# Tuning a minibinder against ribosome-binding factor A

The target is ribosome-binding factor A from Synergistota.

Target sequence: MATYRIDRINKEFLRLISEMLQTRIKRAEAAEAVLTRVSVSRDLSYAKVFYTLIDQDGREKVQAVLDSAAGPLRSMLGKEMHLRTIPELHFCYDDSENKARAMDELLDRVAELDARQKAERDARQ

Starting binder sequence: DSYKEVLAMAKQIMSKAINFLQMEDPDSEKYKKVLDYLRQVVPIYKELKKNPKKDIKKLLKALKDIAKGMSEVIQ

This is the structural model for those sequences.
Amino acid sequence: MATYRIDRINKEFLRLISEMLQTRIKRAEAAEAVLTRVSVSRDLSYAKVFYTLIDQDGREKVQAVLDSAAGPLRSMLGKEMHLRTIPELHFCYDDSENKARAMDELLDRVAELDARQKAERDARQ
Amino acid sequence: DSYKEVLAMAKQIMSKAINFLQMEDPDSEKYKKVLDYLRQVVPIYKELKKNPKKDIKKLLKALKDIAKGMSEVIQ
């Protein structure tokens, strides 16, 4: 069941790294990354951590901050997980057009819901 | 540059909210609260992109209040 073990590791890494970026990394730019998936190699030597951004501005700075955080994050993962080998983390910008469109659609949907809720509140008062 | 700092704060709030919502139970109270914060910040982000330099101090105040409230929920 190696496939199921790797899938569970990918999901747990995604959850833990997302939490750590939000709460443990002091550089504010680390919080701009929206993690999309994690792909851990079968031998656990490396993990690709894919991310996207709200927009393209500052992508290079976010990438640099994530690269500098990779070591500290790996150390934190070692403390949280009982793996014999903790992978090296490689942050990869997910530049697929589908992910960019999905982000734009999410933001538009959220904005439309807010406008409807505000209109409904105003109509009741 | 205060505009770029305020814009970055908006993006940071939005990204934190989106990351949290991806992992949280949609039926939980925390999910509902963070989604509401996201709904508040998205219009501010869109306004910043549309009208740079307009009402920057007002928008910064709103973003700080949202960030504080959201951090207490996610915490």

All structures and binding outcomes here are a computer model's predictions about the interface, not measurements.

## The middle of helix 1

What does the binder swap Asn19→Tyr do to binding? Predicted binding becomes far weaker. Asn19 hydrogen-bonds to the backbone of target Ala33 and Leu35, whereas the tyrosine variant cannot be placed reliably on the target. A bulky ring probably cannot stand in for that small amide. The starting design remains the template, the best design so far, on which the next step builds.

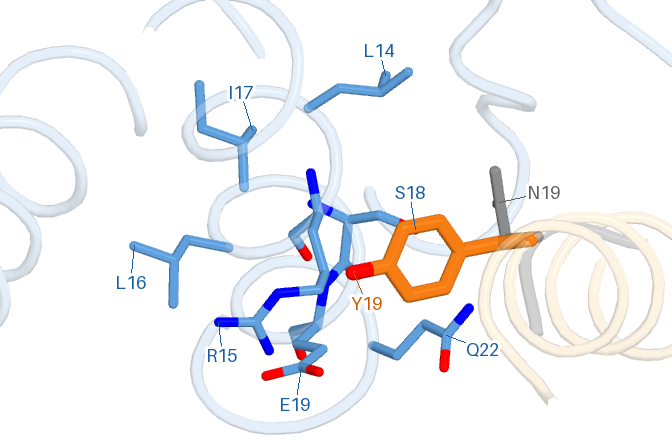
Asn19→Tyr laid onto the earlier pose, with the old side chain gray, the new one orange and target residues, including Arg15, Ser18 and Gln22, blue. Only one of the repeated predictions is pictured each time, with dashes for its possible hydrogen bonds; some don't hold up in repeat predictions, and the text doesn't count them.

Is Ser15→Ala harmful or helpful to the complex? Helpful, the model predicts. Alanine gives up serine's hydrogen bond to the backbone of target Glu32 but still rests against that residue, and binder Gln22 gains a hydrogen bond to the backbone of target Leu35. The smaller side chain may let the helix settle better. Ala15 joins the template.

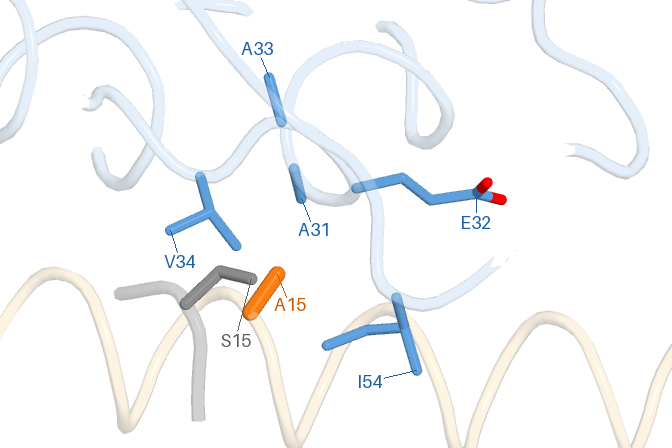
Ser15→Ala beside target Ala31, Glu32, Ala33, Val34 and Ile54.

## The end of helix 1 and its loop

Is Pro26→Ser a gain, a loss or neutral for binding? Neutral in the prediction, so the template keeps proline. Neither residue makes lasting contact with the target from this loop.

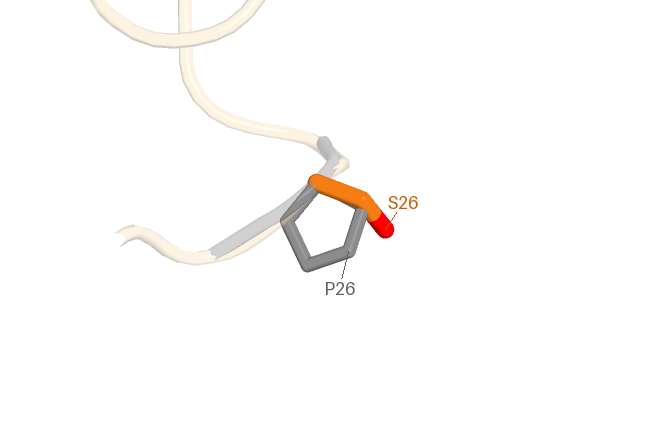
Pro26→Ser, with the old binder laid onto the new pose and no target residue near enough to draw.

Does Met23→Leu raise binding? It doesn't; computed binding is flat. Both hydrophobic side chains lie against target Leu14 and Arg15, apparently doing the same job. Met23 stays.

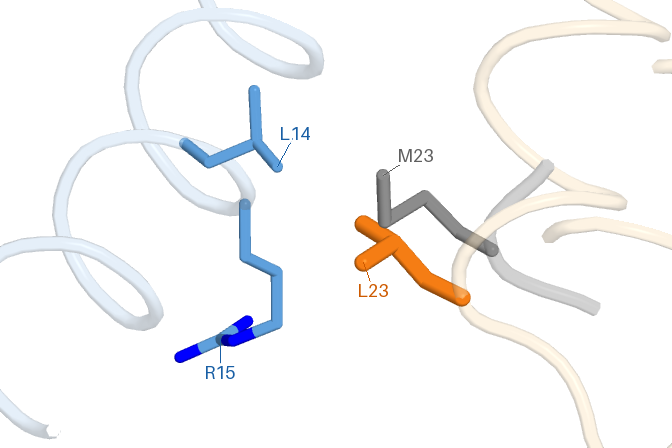
Met23→Leu next to target Leu14 and Arg15.

## Along helix 1, between target Glu32 and Arg15

How does Ala8→Leu affect binding? Modelled binding weakens, and the swap is dropped. Ala8 only grazes target Glu32. Leucine packs against it, and binder Gln12 gains a hydrogen bond to the backbone of target Ala28. Despite the added contacts, a greasy side chain may be a poor neighbor for a carboxylate.

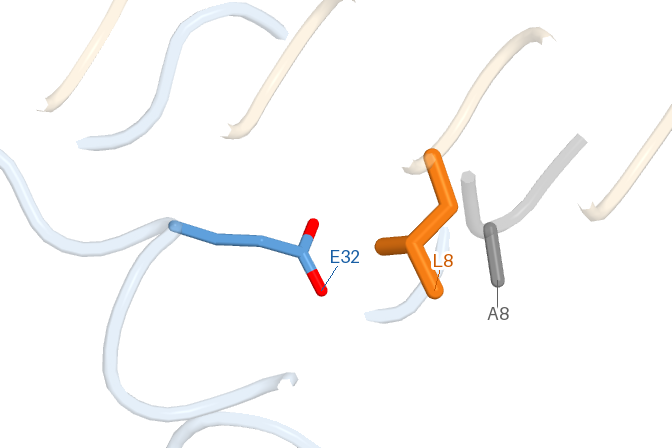
Ala8→Leu beside target Glu32.

Does Gln12→His + Leu35→Val help or harm the complex? The pair is predicted to harm it and is not kept. Gln12 touches target Ala28, Ala31 and Glu32, while histidine reaches only Ala31. Binder position 35, on helix 2, has no steady contact before or after. That casts suspicion on His12, though neither swap is tested alone.

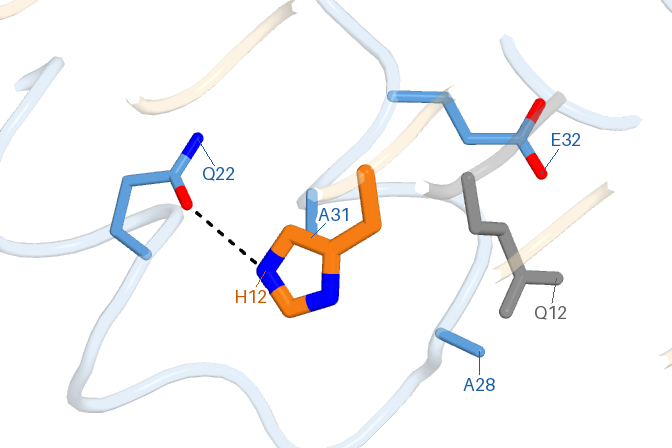
Gln12→His among target Gln22, Ala28, Ala31 and Glu32.

Would you call Met23→Arg a gain, a loss or neutral? Neutral for predicted binding, leaving the template unchanged. Arginine keeps the contact with target Arg15 but loses Leu14, and binder Gln22 loses its backbone hydrogen bond. Neither interaction seems essential.

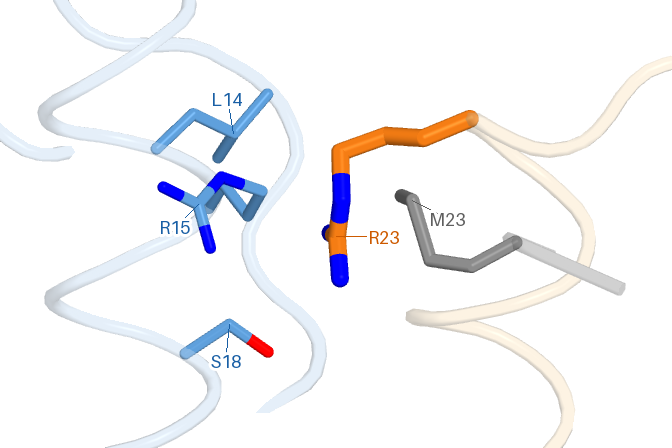
Met23→Arg near target Leu14, Arg15 and Ser18.

Does Ala8→Ser strengthen binding? In the model, it does. Where alanine hardly reaches target Glu32, serine hydrogen-bonds to it, and a small hydroxyl plausibly suits this acidic partner. New packing also appears from binder Lys11, Asn19 and Pro43 to target Glu32, Ser18 and Asp114, respectively. The template now carries Ser8 and Ala15.

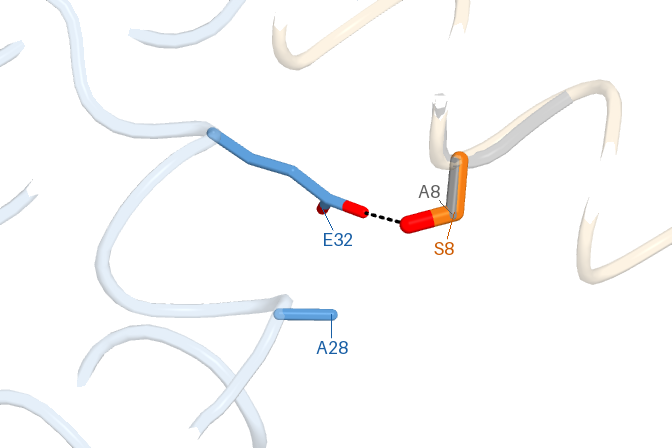
Ala8→Ser by target Ala28 and Glu32, with the old binder laid onto the new pose.

## Across the face of helices 1 and 2

What consequence does Tyr45→Arg have for binding? Essentially none is predicted, so Tyr45 stays. Both residues reach from helix 2 to target Ile54, and arginine replaces the hydrogen bond to target Asp55 with a salt bridge. Binder Leu21 and Tyr31 pick up target Leu106 and Arg109, while binder Val42 and Lys46 lose target Leu107 and Pro43 loses target Asp114. These shifts may cancel out.

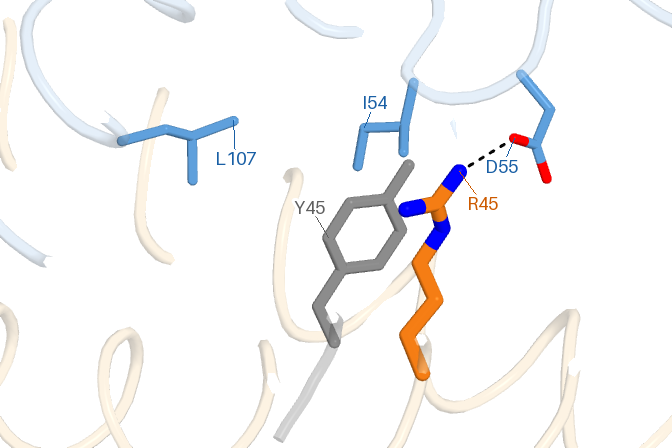
Tyr45→Arg with target Ile54, Asp55 and Leu107.

Is Met23→Asp helpful or harmful? Harmful to the modelled complex, and it is discarded. Aspartate touches target Arg15 but not Leu14, and binder Arg39 replaces Pro43 against target Asp114. Arginine at position 23 also loses Leu14, without penalty, so aspartate's negative charge or short reach is the likelier cause.

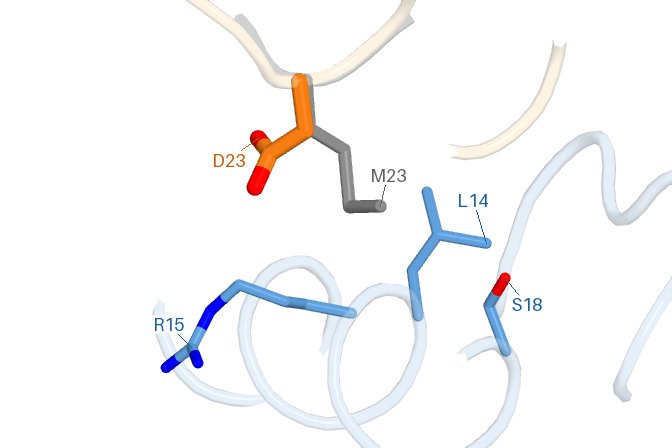
Met23→Asp near target Leu14, Arg15 and Ser18.

Does Val42→Ile count as a gain, a loss or neutral? Computed binding makes it neutral, and valine is retained. Either residue sits on helix 2 against target Leu107 and Val110, so the extra carbon finds no new partner.

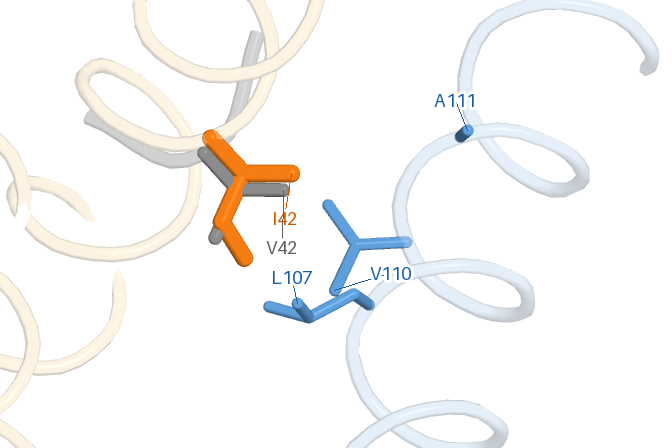
Val42→Ile facing target Leu107, Val110 and Ala111.

Does Ala15→Arg + Tyr45→Phe raise binding? It doesn't; it lowers predicted binding sharply. In the template, Ala15 lies against target Glu32, and Tyr45 touches target Ile54 and hydrogen-bonds to Asp55. The variant has no trustworthy placement and is rejected. Arginine may crowd a tight spot, and phenylalanine lacks the bonding hydroxyl, but their effects cannot be separated.

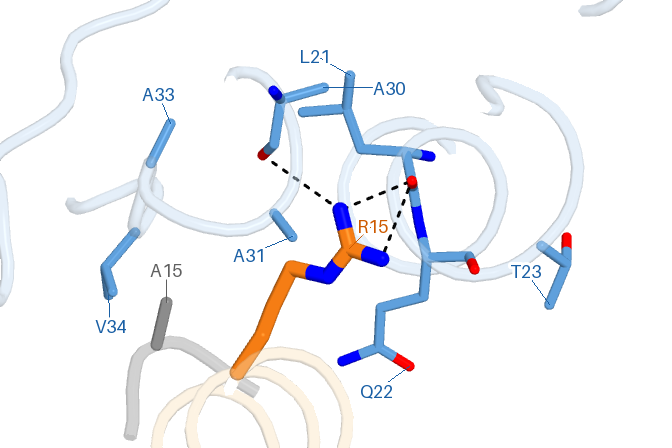
Ala15→Arg with target residues including Leu21, Gln22, Ala31 and Val34.

## The patch around target Ala28 and Glu32

What happens to binding with Gln12→Tyr? It is predicted to become much weaker, so Gln12 stays. Glutamine contacts target Ala28 and Ala31, but tyrosine keeps only Ala31. Binder Ser8 also loses its hydrogen bond, and Asn19 and Pro43 lose their packing on target Ser18 and Asp114. Together with the histidine variant, this suggests that rings fit poorly here.

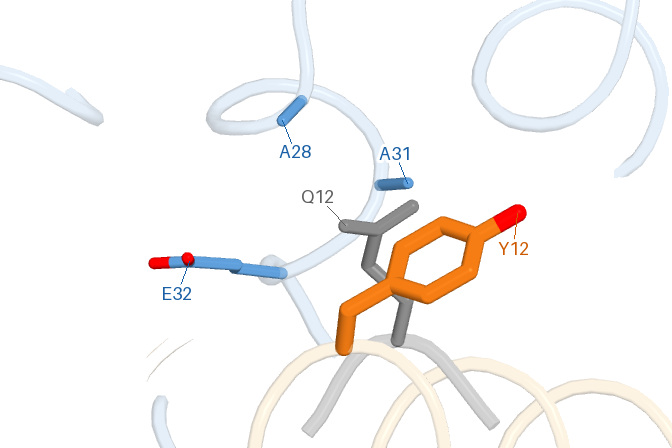
Gln12→Tyr beside target Ala28, Ala31 and Glu32.

Is the complex helped or harmed by Ser8→Thr? Harmed, by the model's estimate, so serine remains. Threonine merely brushes target Glu32, perhaps because its extra methyl turns the hydroxyl away from serine's hydrogen bond. Binder Pro43 and Lys46 lose packing too. New contacts, including a salt bridge from binder Lys11 to Glu32, do not make up the difference.

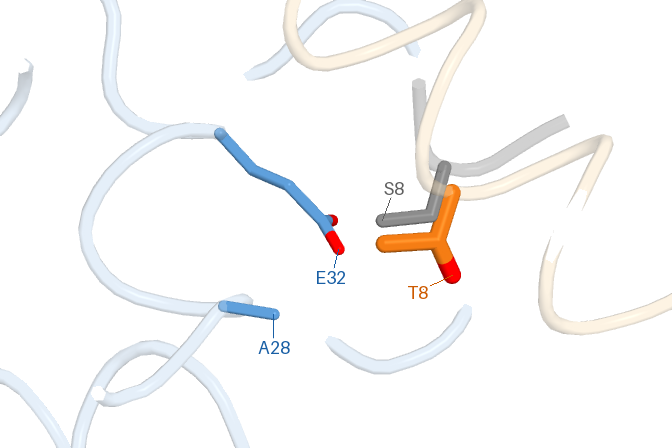
Ser8→Thr near target Ala28 and Glu32.

## Around the helical bundle

Is Lys16→Trp + Met23→Leu a gain, a loss or neutral? A gain in predicted binding, and both swaps enter the template. These helix 1 positions keep their partners: target Gln22 for position 16, and target Leu14 and Arg15 for position 23. Leu23 alone is neutral on an earlier template, which hints that tryptophan's broad ring supplies the benefit. Trp16 is not tested alone, however, and the contacts do not settle the matter.

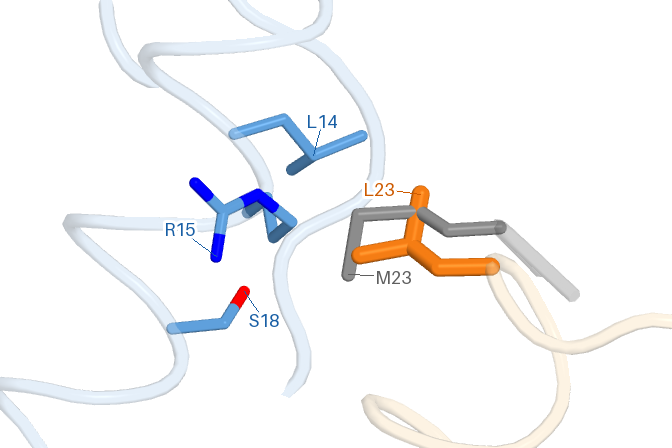
Met23→Leu, one swap of the pair, with target Leu14, Arg15 and Ser18.

Does Leu35→Ala + Leu60→Tyr improve binding? No; expected binding stays level, and neither swap is adopted. Binder Leu35 has only a glancing contact with target Val110, which alanine loses. Position 60, on helix 3, makes no lasting contact with either side chain.

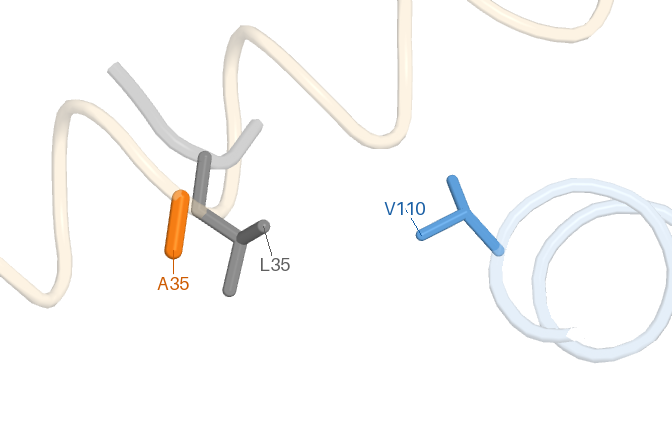
Leu35→Ala near target Val110.

What effect does Ser8→Tyr have on binding? Computed binding becomes far weaker, and the template keeps Ser8. Tyrosine leans on target Glu32 instead of hydrogen-bonding to it. Binder Lys11 gains a salt bridge to Glu32 and Asn19 touches target Val34, but the ring is probably too large to place its hydroxyl where serine does.

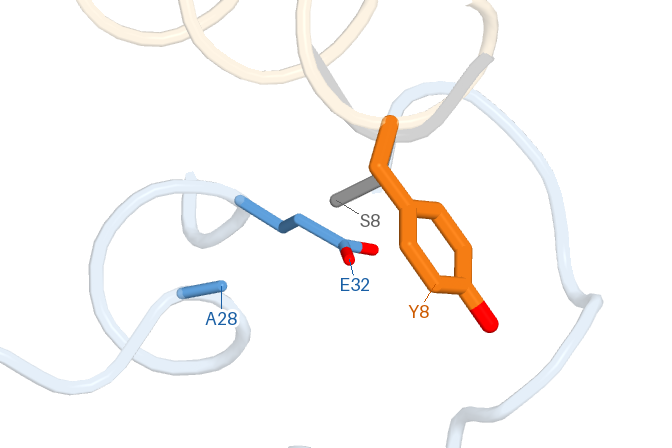
Ser8→Tyr beside target Ala28 and Glu32.

## The whole interface

The best design carries Ala8→Ser + Ser15→Ala + Lys16→Trp + Met23→Leu. Its predicted binding is far better than the starting design's, and its interface is modelled with confidence.

Final binder sequence: DSYKEVLSMAKQIMAWAINFLQLEDPDSEKYKKVLDYLRQVVPIYKELKKNPKKDIKKLLKALKDIAKGMSEVIQ

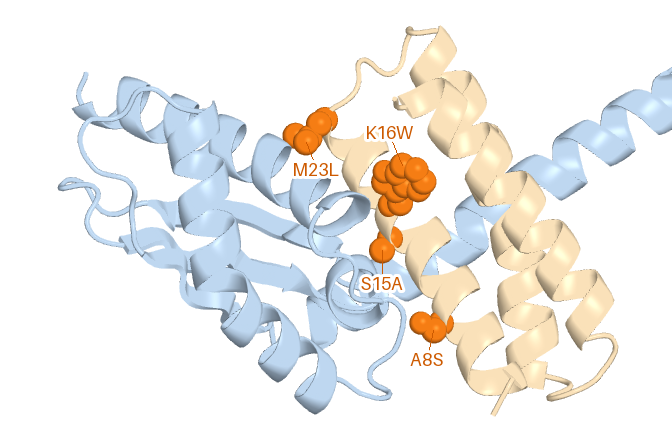
The final complex, with the target pale blue, the binder pale orange and the side chains that differ from the start as orange spheres.

On binder helix 1, the predictions favor a precise fit along target residues 28 to 35: serine at 8 to hydrogen-bond with Glu32, glutamine at 12 against Ala28 and Ala31, a small alanine at 15, and asparagine at 19 to bond with the backbone. They also favor Trp16 paired with Leu23, although position 23 tolerates methionine or arginine too. Binder Met14 and Ile18, never varied, provide hydrophobic packing against target Val34, Ile54, Met103, Leu106 and Leu107.

On helix 2, binder Leu38 and Arg39 cover target Val110. Position 42 accepts valine or isoleucine, and position 45 accepts tyrosine or arginine, each combining packing on target Ile54 with a polar link to Asp55. Binder Lys46 and Lys49, along with Lys11 on helix 1, form salt bridges to target aspartates, though no step tests their importance.

The predictions argue against leucine, threonine or tyrosine at 8, tyrosine at 12 or 19, and aspartate at 23. Histidine at 12 and arginine at 15 are also suspect, on the evidence of paired swaps only. Above all, they favor compact, well-placed side chains over added bulk near target Glu32 and the backbone that follows it.